A nanobody against the peptidase S59 domain of Drosophila Nup98-Nup96

The starting design is a 121-residue nanobody that lays its CDR3 across the peptidase S59 domain of Drosophila melanogaster Nup98-Nup96, with CDR2 and the framework in support. All structures and shifts in binding here are computed, and none has been checked by experiment.

Target: RVGYYTIPSLDDLRSYLAEDGSCVVPNFTVGREGYGNVFFGKEMDVAGLNLDEIVHFRNKEIIIYPDDENKPPIGQGLNRDAQVTLDQVWPLDKTKHEAIKDPQRLLEMDWEGKLRRVCDKNDTRFIEYRPETGSWVFRVKHF

Starting nanobody: ELQLVESGGGLVQAGGSLTVSCAASGFTISRVTIGWSRQAPGKERELVAGITVRGETNYADTVKGRFTISRDNAKNTLYLQMNSLKPEDTAMYYCARLGRGKIGLDGEYYWGQGTQVTVSG

Structure prediction before any mutation:
Amino acid sequence: RVGYYTIPSLDDLRSYLAEDGSCVVPNFTVGREGYGNVFFGKEMDVAGLNLDEIVHFRNKEIIIYPDDENKPPIGQGLNRDAQVTLDQVWPLDKTKHEAIKDPQRLLEMDWEGKLRRVCDKNDTRFIEYRPETGSWVFRVKHF
Amino acid sequence: ELQLVESGGGLVQAGGSLTVSCAASGFTISRVTIGWSRQAPGKERELVAGITVRGETNYADTVKGRFTISRDNAKNTLYLQMNSLKPEDTAMYYCARLGRGKIGLDGEYYWGQGTQVTVSG
């Protein structure tokens, strides 16, 4: 899929392939350029994962395992503790139909505070917001 | 309207047993991953147990062998049987729709108001 990437790259994943067919990778990342990424900090076996079916970045959102019939138990596959970055997350000026990117306006409206409250409502842990890129970073325990 | 209503919490002596239940409305529990989380005072909410659409279960290491998650699909109700309770199990217990769907600005995570379990001793 266009714009999707992994770290380590798909080619570099071969160096992690074991004799038993497992592929245990530290610090695995899946991302989409311009949308965000998801980072898995613990070692995990990525063998046999169909990332094109599992990982979906859309504007200001991520979906992991869109079909609940195929979602593994928490702690297995990609349904685990992860750090999510969503890029280009700015409020919309409905009068101008434009994103509000000015740091002073973002501070005045307490945009970071709103993102923290969304994290609380979604049972996620706010890490940071970078207004220059609209990058909203938070930690999830599962998908 | 999605609702999750927990009940069955209370005060229990260490070593005792308790069952908490969760009545769900507005969705079918057999079609999503559903489970239990808990939060002790001053601590982060932690996952206790989950059950997938296919019926596969998972448990926190701290409760394995003592707690059992189950569901009654006809009653649309989730249960957590807690045996061999310890003081460290004291927490507010929340039922949650663990199948998140989308995460982001418009995502919602559904959990109930909770039921308090207090283990003395």
């Amino acid at each position: 899929r266009v714009g999707y990437y992994t770290i380590p790259s798909l080619d570099d994943l071969r160096s992690y392939l074991a004799e038993d067919g497992s592929c245990v990778v530290p610090n695995f990342t899946v991302g989409r350029e311009g949308y965000g990424n998801v980072f898995f900090g613990k070692e995990m076996d990525v063998a046999g994962l169909n990332l094109d079916e599992i990982v979906h970045f859309r504007n200001k959102e991520i979906i992991i395992y869109p079909d609940d019939e195929n979602k593994p138990p928490i702690g297995q596959g990609l349904n685990r503790d992860a750090q999510v970055t969503l890029d280009q997350v700015w409020p919309l000026d409905k009068t101008k139909h434009e994103a509000i990117k000015d740091p002073q306006r973002l501070l005045e409206m307490d945009w970071e505070g709103k993102l923290r409250r969304v994290c609380d409502k979604n049972d996620t842990r706010f890490i940071e917001y970078r207004p220059e890129t609209g990058s909203w970073v938070f930690r999830v325990k599962h998908f | 309207e999605l609702q999750l209503v927990e009940s069955g919490g209370g005060l229990v002596q260490a070593g005792g047993s308790l069952t908490v239940s969760c009545a769900a409305s507005g969705f079918t529990i057999s079609r999503v991953t559903i489970g239990w989380s808990r939060q002790a005072p001053g601590k982060e909410r932690e996952l206790v147990a989950g059950i997938t659409v296919r019926g596969e279960t998972n448990y926190a290491d701290t409760v394995k062998g003592r707690f059992t998650i189950s569901r009654d699909n006809a009653k649309n109700t989730l249960y957590l049987q807690m045996n061999s309770l310890k003081p460290e199990d004291t927490a507010m217990y929340y039922c949650a729709r663990l199948g998140r769907g989308k995460i982001g600005l418009d995502g919602e995570y559904y959990w109930g108001q909770g039921t308090q379990v207090t283990v003395s001793g």

Numbering is sequential along each chain. In CDR3, I103 pairs its backbone with target I62 and rests against F138 and F143, while L105 lies on target V89, W111 and W136. Binder L98, R100 and Y109 gather around target H142, and CDR2 meets the target between D68 and P73. Each variant is built on the best design so far, the template.

1. Y109→H alters a CDR3 tyrosine that lies against target N122, D123 and H142 and hydrogen-bonds to the last. Of the two designs, the template is predicted to bind far better. The variant cannot be placed reliably, perhaps because a smaller, more polar ring covers this patch poorly.

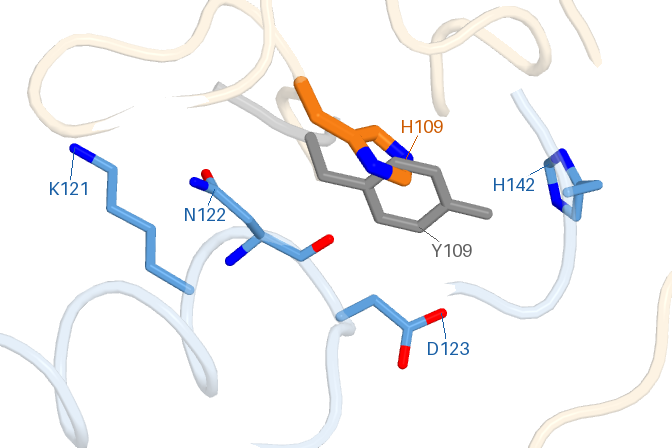
Y109→H beside target N122, D123 and H142, with the old side chain gray, the new one orange and target residues blue. Each close-up shows one of several predicted models, with close polar atoms joined by dashes; the discussion ignores those that don't recur across predictions.

2. T33→W + G101→Q enlarges a CDR1 residue grazing target D68 and K71 and a CDR3 glycine grazing I62, I63 and K71. Predicted affinity roughly matches that of the template, which stays. The tryptophan reaches target K71, I74, N79 and H142, but binder L47, T52 and E56 lose their packing on target P73 and I74, so gains and losses may cancel.

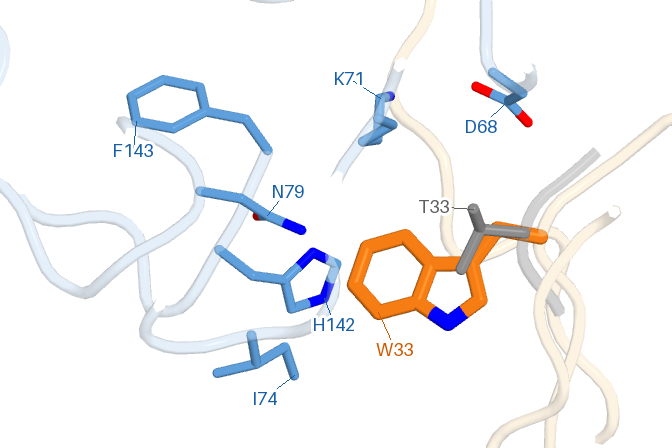
T33→W among target D68, K71, I74, N79 and H142.

3. G99→S + E108→R changes two CDR3 residues in light contact, the first with target D68, K71 and F143, the second with N122. The variant is predicted to lose much of its affinity. No dependable pose emerges to explain why or to separate the changes.

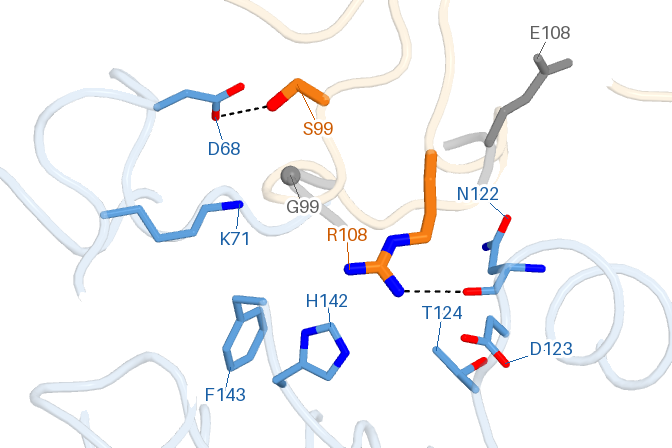
G99→S + E108→R near target D68, K71, N122 and F143.

4. R100→P + G107→P puts two prolines into CDR3. The arginine hydrogen-bonds to the target backbone at N122, D123, H142 and F143, while the glycine only brushes N122. The template is by far the better binder in the prediction, and the variant's placement is uncertain. Proline lacks both arginine's side-chain donors and a backbone NH, though either change could also distort the loop.

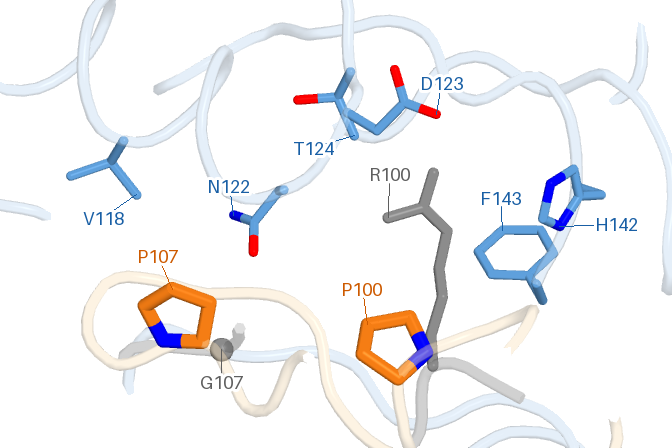
R100→P + G107→P near target N122, D123, H142 and F143.

5. T52→E + R54→Q falls in CDR2, where the threonine rests on target P73 and the arginine hydrogen-bonds to E69 and N70. Computed affinity drops far below the template's. The glutamine bonds to E69, but the new glutamate finds no steady partner, and binder V53 loses target D68 and E69. Added negative charge may be unwelcome beside this acidic stretch.

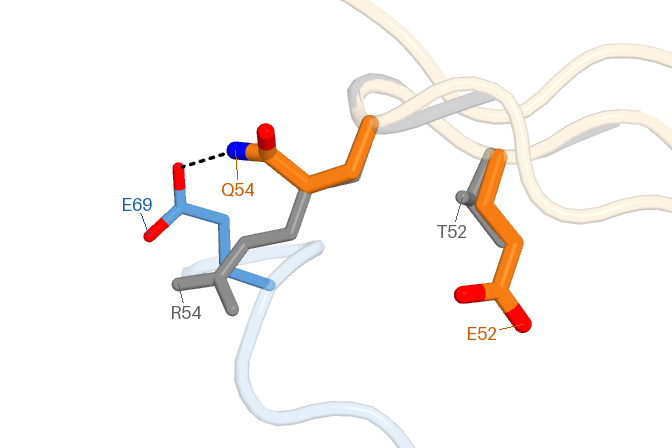
T52→E + R54→Q near target E69, with the old binder superposed on the new pose.

6. V32→T + R54→K replaces a CDR1 valine grazing target D68 and the same arginine bonded to E69 and N70. The variant gains slightly in predicted affinity and becomes the template. The threonine hydrogen-bonds to D68, while the lysine hardly reaches E69. The hydroxyl may outweigh the lost arginine bonds, but neither change is tested alone.

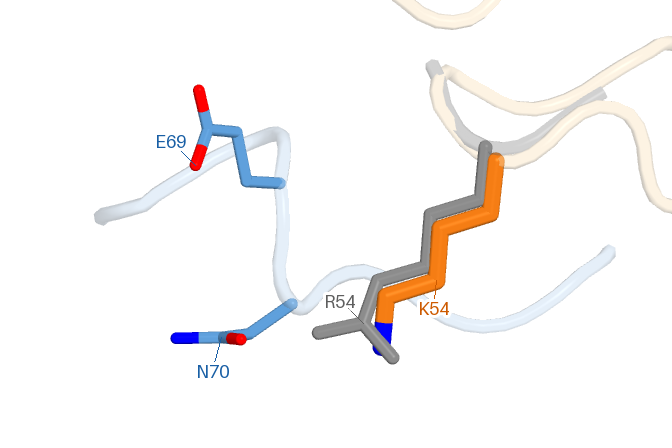
R54→K beside target E69 and N70.

7. T32→I + L105→I removes that hydroxyl from target D68 and reshapes the CDR3 leucine lying on target K60, W111 and W136. The prediction strongly prefers the template. The hydrogen bond from position 32 disappears, I105 keeps the leucine's partners, and other CDR3 contacts shift. Both lost polarity and altered branching could contribute.

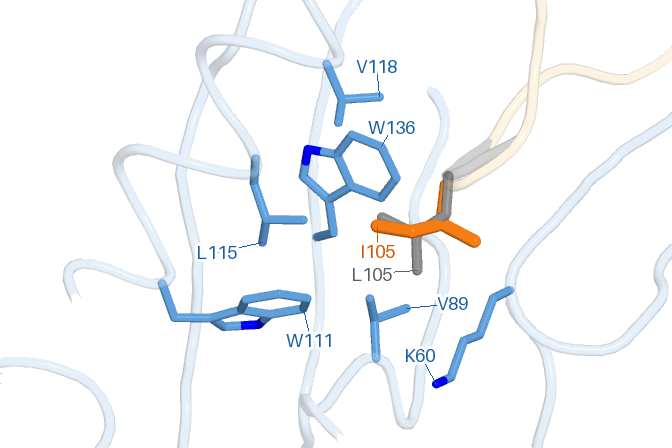
L105→I against target K60, V89, W111 and W136.

8. G107→A + Y109→F changes the glycine near target N122 and the tyrosine bonded to H142. Modelled affinity rises slightly, and both changes are carried forward. The alanine still only brushes N122. The phenylalanine gives up H142 but keeps packing against N122 and D123 and gains a backbone hydrogen bond with N122, suggesting that the ring matters more than its hydroxyl.

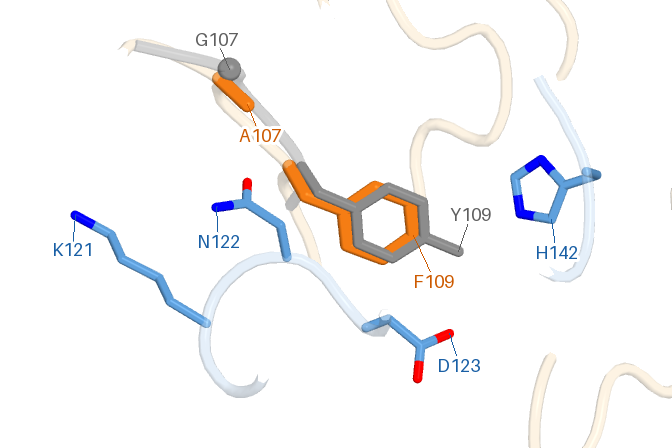
G107→A + Y109→F beside target N122, D123 and H142.

9. T33→Y + N58→L alters a CDR1 residue skimming target K71 and a CDR2 residue skimming P73 and I74. The variant loses a little predicted affinity and is set aside. The tyrosine covers K71, P73 and I74, and the leucine also meets I74, but binder L47 loses that contact. The newcomers may merely displace existing packing.

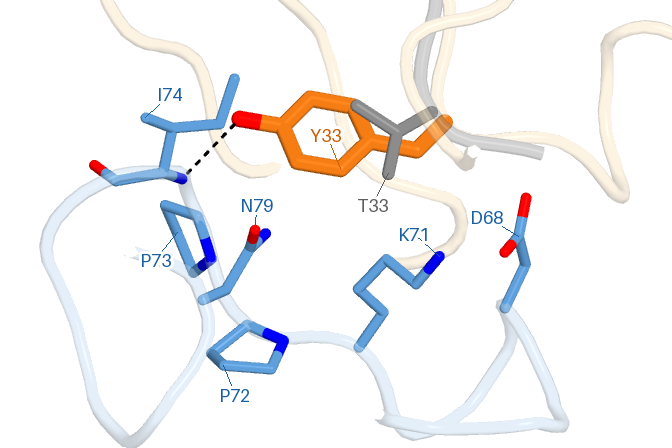
T33→Y among target D68, K71, P73 and I74.

10. L105→N + F109→S makes two CDR3 residues polar, one lying on target V89, W111 and W136, the other on N122 and D123. Of the two designs, the template is expected to bind far better. The variant has no reliable pose, plausibly because two nonpolar packing surfaces go at once.

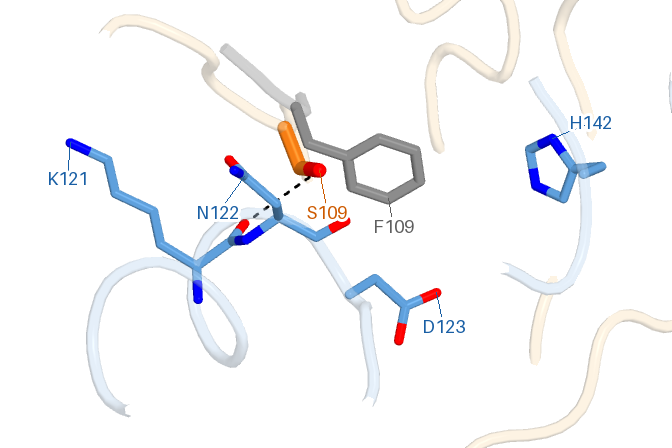
F109→S beside target N122, D123 and H142.

11. L98→I + G101→F changes the CDR3 leucine against target I74 and H142 and the glycine near I62 and I63. Predicted affinity falls steeply relative to the template. With no trustworthy placement, I can only suspect that branching close to the backbone or the added ring disrupts the loop's fit.

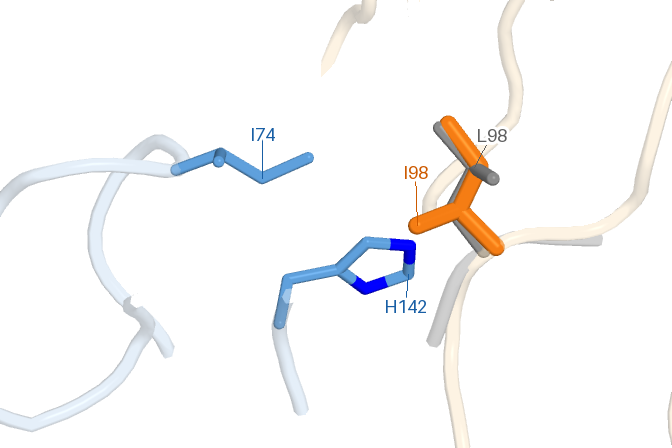
L98→I beside target I74 and H142.

12. E108→R, now alone, reverses the charge of a CDR3 residue that scarcely meets target N122. The variant gains predicted affinity and becomes the template. The arginine touches N122 just as lightly, so direct contacts do not explain the gain. Longer-range electrostatics is one possibility.

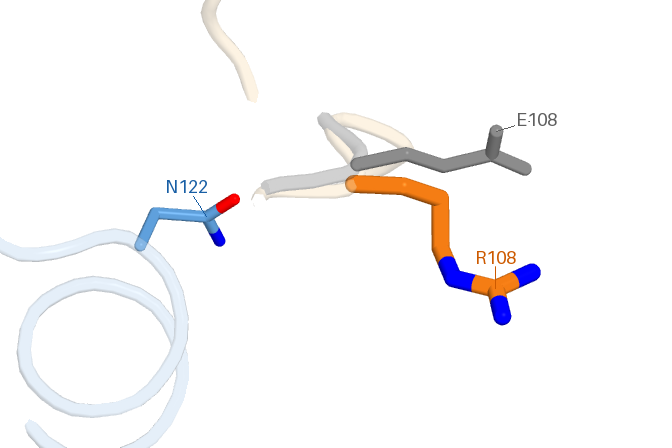
E108→R near target N122.

13. G99→S + K102→R changes the CDR3 glycine near target K71 and F143 and the lysine lying on E61 and I63. Neither design is clearly the better predicted binder, so the template stays. The serine hydrogen-bonds to target D68 and K71 and the arginine adds a salt bridge to E61, without evident benefit. Binder S99 and R108 coexist here, so their effect in variant 3 apparently depends on the surrounding sequence.

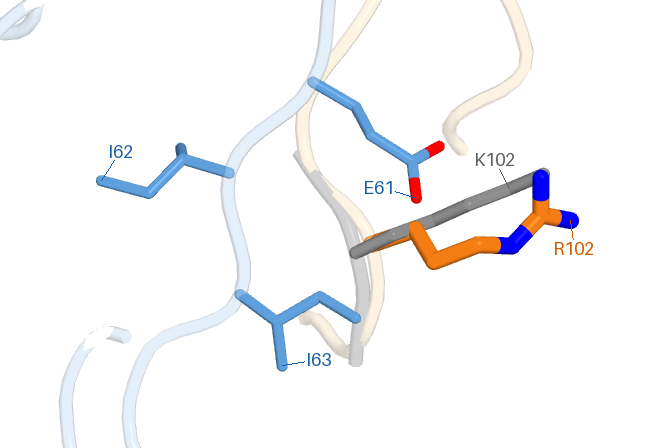
K102→R beside target E61, I62 and I63.

14. L98→S + A107→L shrinks the leucine on target I74 and H142 and enlarges the alanine near N122. Computed affinity is far lower than the template's, and no convincing pose is found. Lost leucine packing would also fit variant 11, although crowding at binder position 107 remains possible.

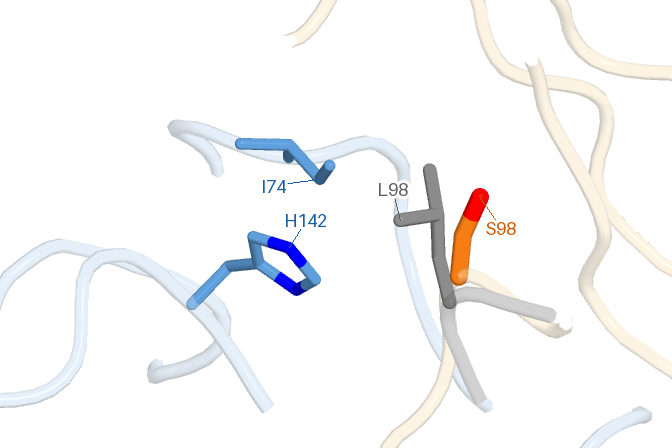
L98→S beside target I74 and H142.

15. T32→H + E56→W replaces the CDR1 threonine, by now only grazing target D68, and a CDR2 glutamate resting on P73. The variant suffers a large predicted loss of affinity. Both new residues keep the same contacts, which leaves the loss unexplained.

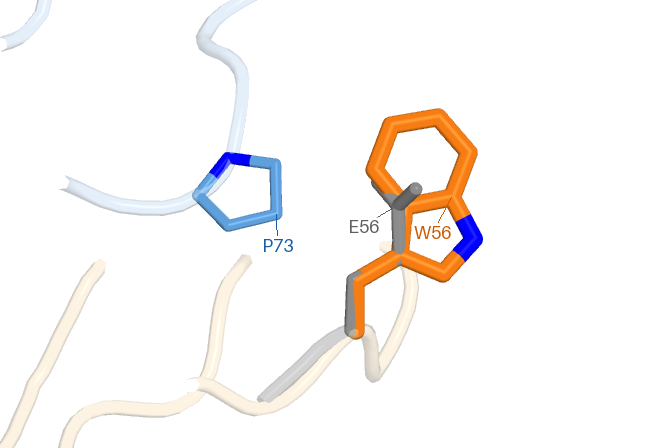
E56→W beside target P73.

16. I103→Y enlarges the CDR3 isoleucine seated among target I62, F138 and F143. The template is predicted to be much the better binder. The backbone pairing survives, but the side chain leaves I62 and extends to target T124 and V140, while binder L98 loses I74 and H142. The ring seems too large to fit without moving the loop.

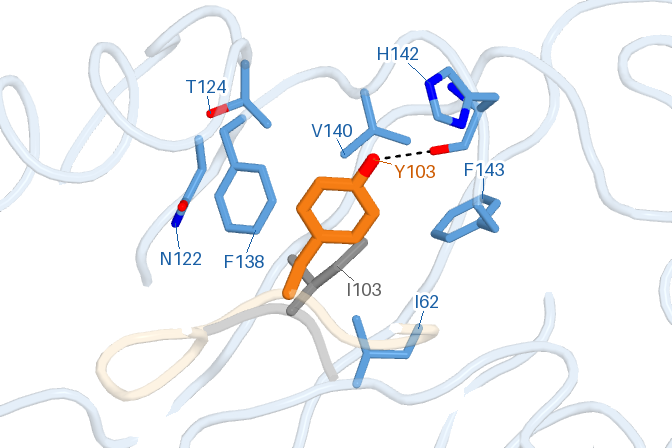
I103→Y among target I62, T124, F138, V140 and F143.

The best design is variant 12, carrying V32→T + R54→K + G107→A + E108→R + Y109→F. Its interface is modelled with confidence, and it is predicted to bind far better than the start.

Final nanobody: ELQLVESGGGLVQAGGSLTVSCAASGFTISRTTIGWSRQAPGKERELVAGITVKGETNYADTVKGRFTISRDNAKNTLYLQMNSLKPEDTAMYYCARLGRGKIGLDARFYWGQGTQVTVSG

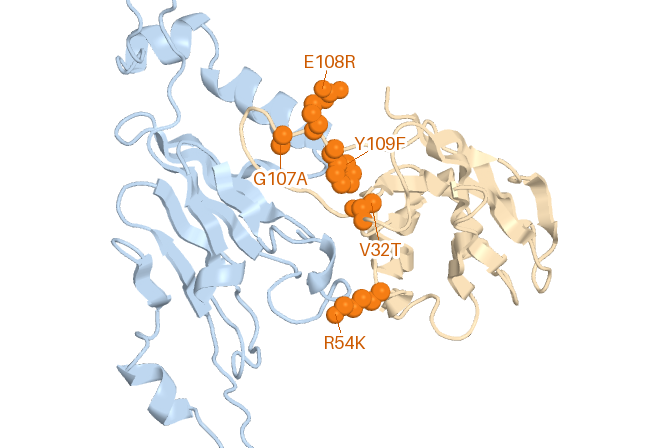
The final complex, with the target pale blue, the binder pale orange and side chains that differ from the start as orange spheres.

The predictions favor a binder whose CDR3 carries the interface with closely fitted nonpolar side chains. They favor isoleucine at 103 against target I62, F138 and F143, leucine at 105 on target V89, W111 and W136, and leucine at 98 on target I74 and H142. They also favor keeping R100 bonded to the target backbone, though the evidence at 98, 100 and 105 comes only from paired changes. Position 109 does best with phenylalanine or tyrosine over target N122 and D123.

At the binder's edges, the predictions favor arginine over glutamate at 108 and, more tentatively, threonine at 32 together with lysine at 54. They discourage histidine at 109, tyrosine at 103, and the tested combinations that put prolines into CDR3, make its nonpolar contacts polar or add negative charge to CDR2. Large aromatics at 33 add contacts while others are lost, and bring no predicted gain in the pairs tried.